The target was a ferredoxin from the Terrabacteria group, possibly a single domain of it: MQKKAKSRGIAVNGQGGYERHILLCTGLRQSGDTCCPAEEGAKTWKYLGKRLKQLTQDGHNIYRTEVECLMFCRGGPLAVVYPEGTWYCHVTAEVCERIIQEHLLEGKPVEEFMFARNPFLKDL

The starting binder was a nanobody: QVQLVESGGGLVQAGGSLRLSCAASRRLDEPNDRAWFRQAPGKEREFVAKIVFEVGYTTYGDSVKGRFTISRDKGKNTVYLQMDSLKPEDTAVYYCAARDSASTRNSPEYFQYWGQGTQVTVSS

Predicted structure:
Amino acid sequence: MQKKAKSRGIAVNGQGGYERHILLCTGLRQSGDTCCPAEEGAKTWKYLGKRLKQLTQDGHNIYRTEVECLMFCRGGPLAVVYPEGTWYCHVTAEVCERIIQEHLLEGKPVEEFMFARNPFLKDL
Amino acid sequence: QVQLVESGGGLVQAGGSLRLSCAASRRLDEPNDRAWFRQAPGKEREFVAKIVFEVGYTTYGDSVKGRFTISRDKGKNTVYLQMDSLKPEDTAVYYCAARDSASTRNSPEYFQYWGQGTQVTVSS
Repeated sequence: MQKKAKSRGIAVNGQGGYERHILLCTGLRQSGDTCCPAEEGAKTWKYLGKRLKQLTQDGHNIYRTEVECLMFCRGGPLAVVYPEGTWYCHVTAEVCERIIQEHLLEGKPVEEFMFARNPFLKDL
Repeated sequence: QVQLVESGGGLVQAGGSLRLSCAASRRLDEPNDRAWFRQAPGKEREFVAKIVFEVGYTTYGDSVKGRFTISRDKGKNTVYLQMDSLKPEDTAVYYCAARDSASTRNSPEYFQYWGQGTQVTVSS
């Protein structure tokens, strides 16, 4: 388990691990309900993938996760970034690039599109 | 393999404006960076502005921030540099540059493709 976790960029014994983790809602619900713009979410997801591949080649370790729904059916595409717990609305590919350059790489949340902050561990 | 052709340079009075254009001979893999650099006589090439071509995210050098605007036309595969409130210190050969990835690195050695340059002269 640990050897595979390390090969996937997961921290093992406090060594390595993801710098930040972005979860992106693509709105691809099985029921056909549309809580987020599914087409726009899919475009942003593809863009994010291309960008993170380039950043990995530059030595960064940033993880992404596609989610079907974040249970907040307004202002999509939605994203949340950890460890800060920053929630973003209207995450188009353009907004995604701002989040990458300013937040994922520099630790500076993009306040224009941030609507909430919910870190899990307040004292970190 | 990619040719960049600048145009729009010339002589202008201080306080005036110029608009530079840079057309690329083919589309680069996306996302890619397009940039402007400049080189005054006896000086090193200086970063002026950069745009992530696919999404329009822009970055500026400190000496031009607020006065210069980089933009692009995706249909024409062209980037522009609008230079306002020009100063004699802006006199230089302006170079268009590009690379096959988007990055926060703005030094000339990180760019793969270069135009031949266009002269901008600002008279006092």

The site lay on two helical stretches of the target, one carrying Tyr47, Lys50, Arg51, Gln54 and Asp58, the other Ala93, Glu94, Glu97, Arg98, Gln101 and Glu102. The binder's CDR1 and CDR3 loops met the first, while CDR2 reached from Tyr47 across to the second. Numbering is sequential along each chain, with no antibody scheme. All structures and effects on binding were computed, not measured.

The first mutant, Asp100→Asn in the binder's CDR3, scored level with the starting sequence. Both side chains only grazed target Gln54, so there was little contact to lose. Binder Tyr57 gained a close contact with target Glu102, but the edit was not kept.

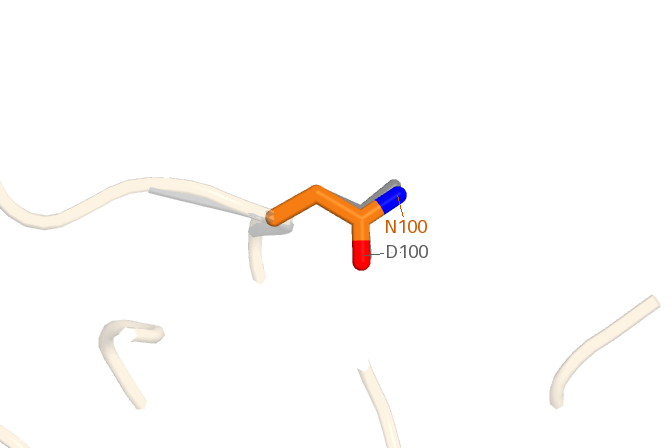
Binder edit Asp100→Asn, with the old side chain gray and the new one orange; target residues, blue in close-ups, are too distant to appear. Throughout, dashed lines are the polar contacts of just the one model drawn; the text follows the consensus of the predictions, so the two can differ.

Tyr57→Asp in CDR2 came out far behind in the prediction. The tyrosine had lain against target Glu97, Arg98 and Gln101 and hydrogen-bonded to Glu102, whereas the mutant could not be placed reliably. Aspartate probably gave up the ring's broad surface while bringing negative charge toward the glutamates.

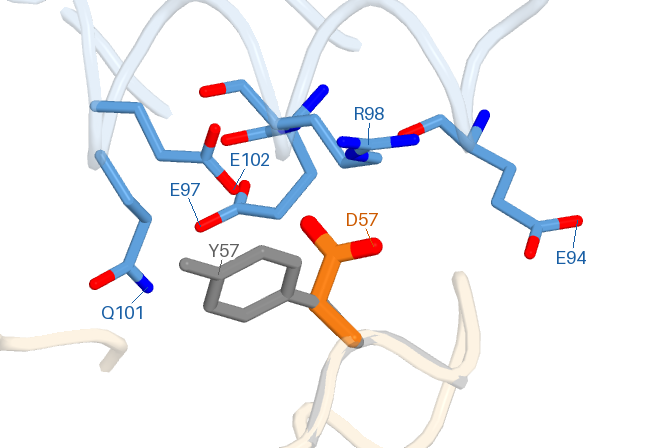
Tyr57→Asp laid onto the earlier pose, beside target Glu94, Glu97, Arg98, Gln101 and Glu102.

Val55→Thr in CDR2 and Arg105→Glu in CDR3 were together computed to be neutral. Threonine, similar in shape to valine, kept the contacts with target Tyr47, Ala93, Glu94 and Glu97, while glutamate lost arginine's hold on target Asp58. Binder Ala102 lost its backbone hydrogen bonds, but new ones from binder Ser101 and a salt bridge from binder Asp33 to target Arg51 may have compensated. Neither edit was retained.

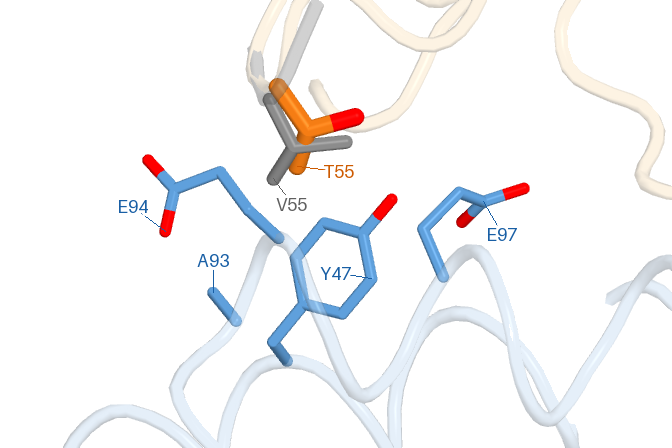
Val55→Thr among target Tyr47, Ala93, Glu94 and Glu97.

Asn32→Asp in CDR1 left the prediction about where it was and was set aside. Neither residue touched the target consistently. Changes elsewhere, including a new salt bridge between binder Glu54 and target Lys50, brought no net gain.

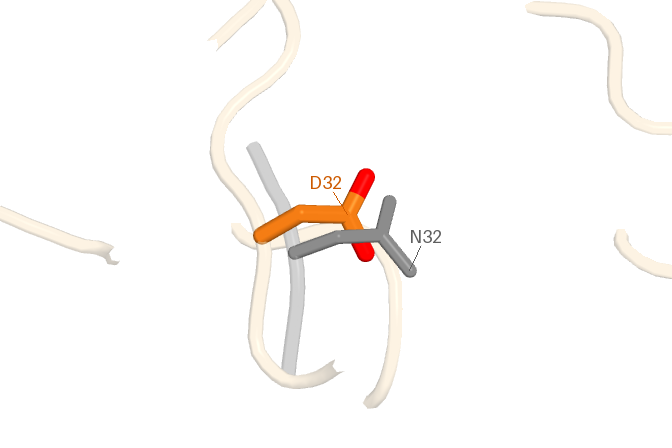
Asn32→Asp, with no target residue near enough to draw.

Arg105→Lys scored above the starting design, and this mutant became the parent sequence for subsequent edits. Arginine had rested against target Asp58 and hydrogen-bonded to its backbone. Lysine kept the positive charge but found no lasting partner, so the contacts do not explain the gain.

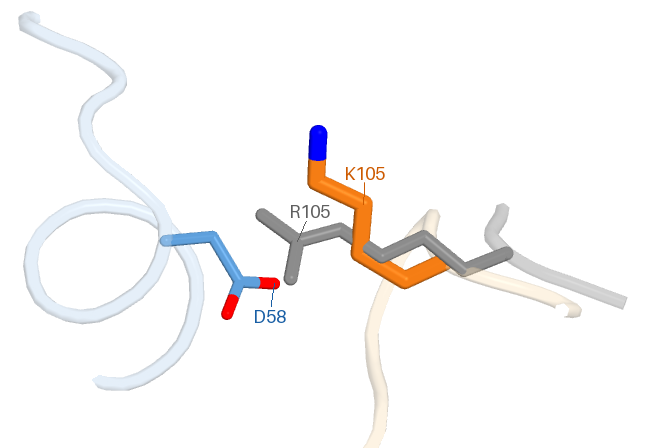
Arg105→Lys near target Asp58.

Pro31→Ile in CDR1 scored about even with this parent sequence and was not adopted. Proline had touched target Tyr47, Lys50 and Arg51, with a backbone hydrogen bond to Gln54. In the mutant the pose shifted and isoleucine had no stable contact, a loss perhaps offset by salt bridges from binder Asp33 and Glu54 to target Arg51 and Lys50, respectively.

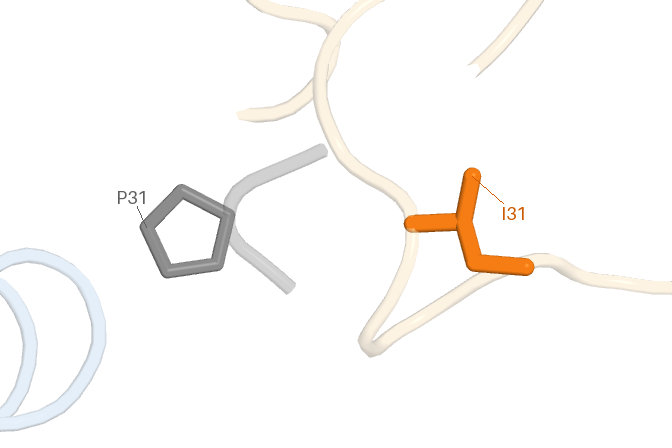
Pro31→Ile, with the old binder laid onto the new pose and no target residue in range.

Ala102→Gln in CDR3 was computed to be strongly unfavorable. Alanine had nestled against target Arg51 while its backbone hydrogen-bonded to Arg51 and Gln54. No trustworthy pose emerged with glutamine, suggesting that such a close backbone approach left little room for a longer side chain.

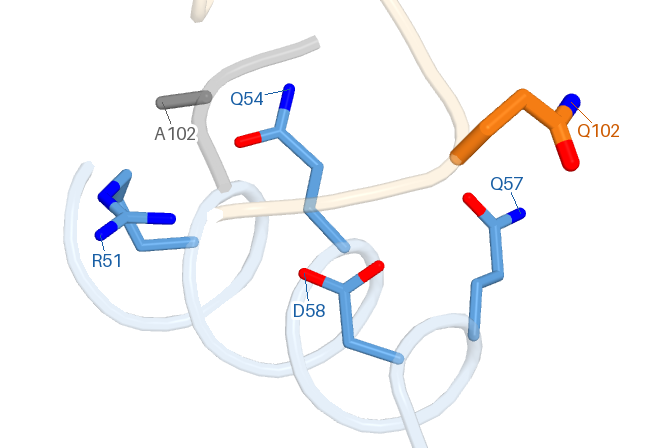
Ala102→Gln laid onto the earlier pose, with target Arg51, Gln54, Gln57 and Asp58.

The mutant combining Val52→Ile in CDR2 with Ser101→Tyr in CDR3 came out ahead in the prediction, and both edits joined the parent sequence. Each position kept its partner, target Glu97 for 52 and target Gln54 for 101. The larger side chains may have covered those residues more fully, though neither edit can be credited alone.

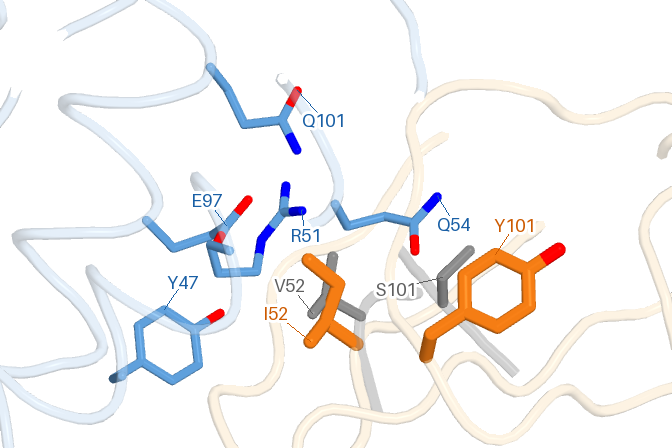
Val52→Ile and Ser101→Tyr with target Tyr47, Arg51, Gln54, Glu97 and Gln101.

Pro31→Phe scored far below the updated parent sequence. Phenylalanine still reached target Tyr47 and Lys50 but no longer Arg51. Although binder Thr104 gained hydrogen bonds to target Asp58, binder Glu54 and Tyr101 lost their contacts, and Ala102 its hydrogen bond. The bulky ring may have unsettled the neighboring loops.

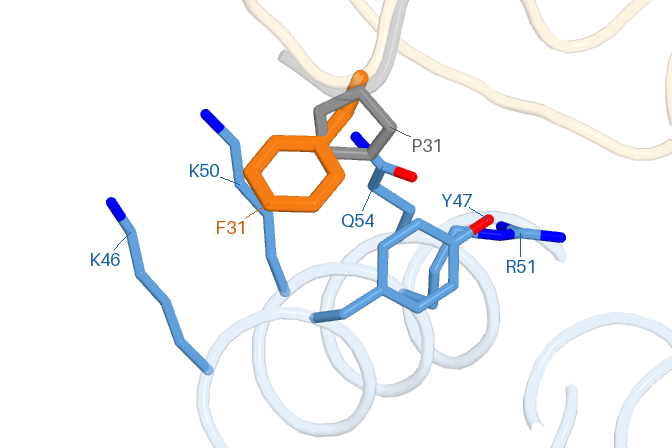
Pro31→Phe beside target Lys46, Tyr47, Lys50, Arg51 and Gln54.

Glu30→Trp in CDR1, paired with Ala102→Lys, fell far behind in the prediction. The original residues had made backbone hydrogen bonds to target Lys50 and Arg51, respectively, and the mutant's placement was uncertain. A long, positive lysine beside target Arg51 is a plausible cause, but the tryptophan may have contributed.

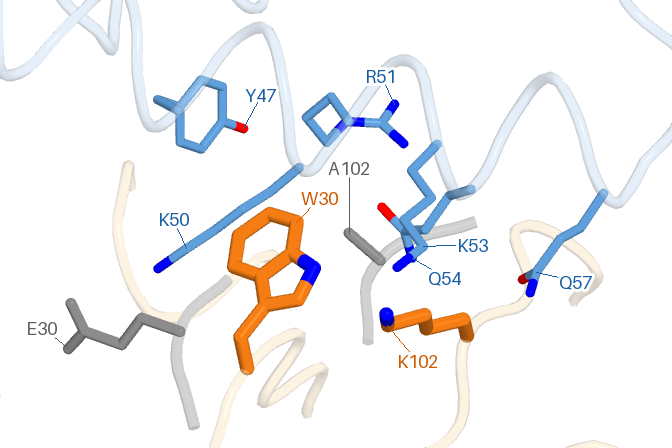
Glu30→Trp and Ala102→Lys with target Tyr47, Lys50, Arg51, Lys53, Gln54 and Gln57.

Tyr57→Gln was computed to be highly unfavorable. Where tyrosine had spanned target Glu97, Arg98 and Gln101, glutamine yielded no dependable pose. Since a neutral replacement fared poorly too, losing the aromatic ring seems a better explanation at this position than charge repulsion alone.

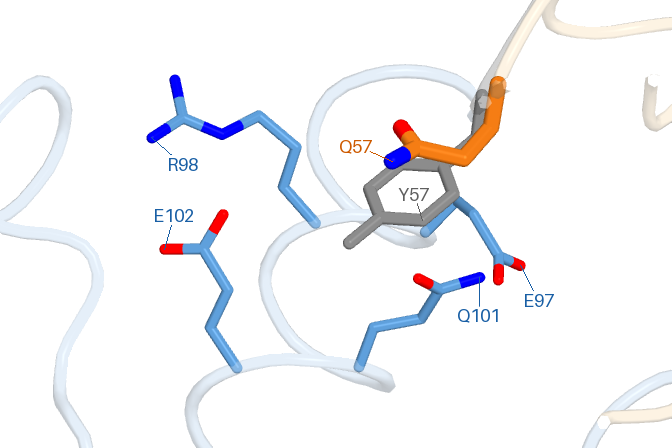
Tyr57→Gln with target Glu97, Arg98, Gln101 and Glu102.

Ala102→Trp scored far below the parent sequence. Tryptophan touched more of the target, adding Gln54 and Leu55 to Arg51, but the backbone hydrogen bond to Arg51 disappeared. The extra surface apparently could not replace the close fit that alanine allowed.

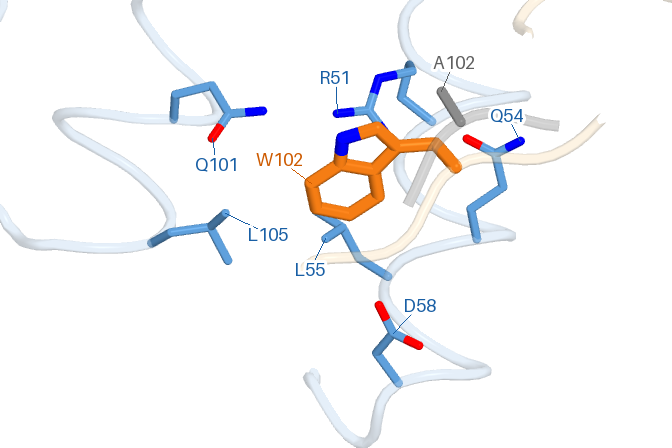
Ala102→Trp among target Arg51, Gln54, Leu55, Asp58, Gln101 and Leu105.

Tyr101→Phe made no appreciable difference to the prediction, so tyrosine stayed. Either ring leaned on target Gln54, which suggests that the hydroxyl contributed little.

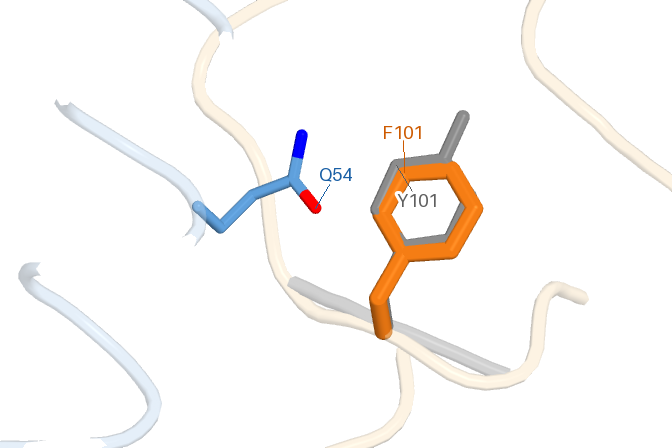
Tyr101→Phe next to target Gln54.

Ala102→Gln, now tried with binder Ile52 and Tyr101 in place, again came out far behind in the prediction. Alanine's contact and backbone hydrogen bond with target Arg51 gave way to a complex that could not be modelled with confidence, consistent with crowding.

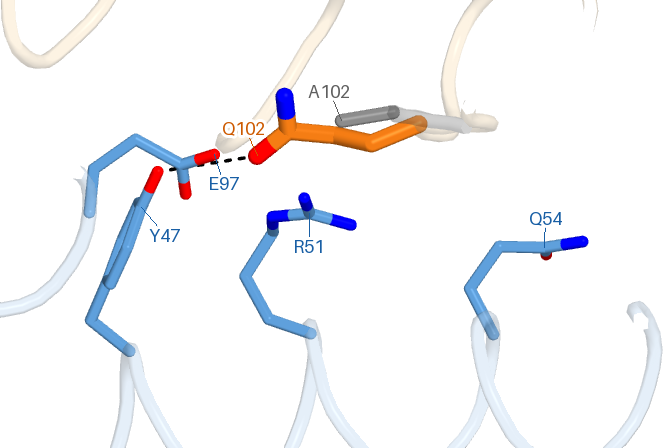
Ala102→Gln with target Tyr47, Arg51, Gln54 and Glu97.

Pro31→Ile, repeated on the current parent sequence, was computed to be favorable and was kept. This time isoleucine preserved proline's contacts with target Tyr47, Lys50 and Arg51 and restored the backbone hydrogen bond to Gln54, which the parent sequence lacked. The same edit had been neutral before binder Ile52 and Tyr101 arrived, so that pair may have steadied a pose in which it fitted.

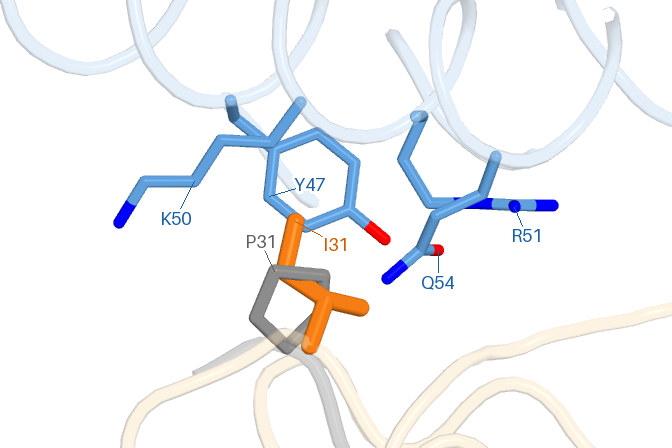
Pro31→Ile beside target Tyr47, Lys50, Arg51 and Gln54.

The best design overall carried Pro31→Ile, Val52→Ile, Ser101→Tyr and Arg105→Lys: QVQLVESGGGLVQAGGSLRLSCAASRRLDEINDRAWFRQAPGKEREFVAKIIFEVGYTTYGDSVKGRFTISRDKGKNTVYLQMDSLKPEDTAVYYCAARDYASTKNSPEYFQYWGQGTQVTVSS

It scored far above the start, although its predicted interface was only moderately confident.

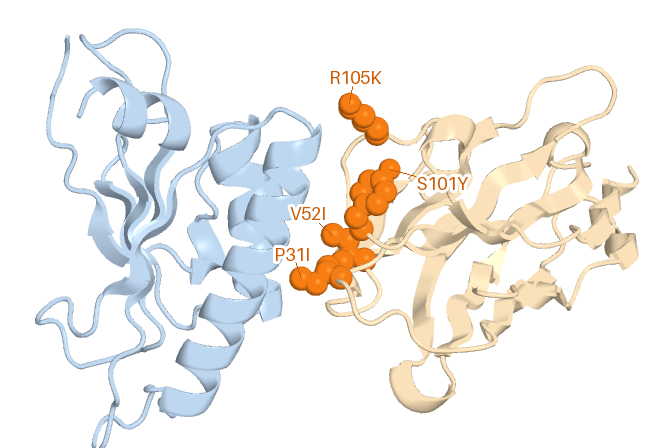
The final complex, with the target pale blue, the binder pale orange and side chains that differ from the start as orange spheres.

Against this target, the predictions favored a binder that engaged both helical stretches. On the first, they favored isoleucine at binder position 31 against target Tyr47, Lys50 and Arg51, provided Ile52 and Tyr101 were present. Either tyrosine or phenylalanine served at 101 over target Gln54, and a small alanine at 102 appeared to let the backbone bond to target Arg51 and Gln54. On the second, they favored tyrosine at 57 across target Glu97, Arg98 and Gln101, with isoleucine at 52, tested only alongside an aromatic 101. A compact branched residue at 55 bridged the two stretches, and lysine was preferred to arginine at 105 for no evident structural reason.

The choices to avoid, by the same predictions, were long or bulky side chains at binder position 102, aspartate or glutamine in place of the ring at 57, and phenylalanine at 31.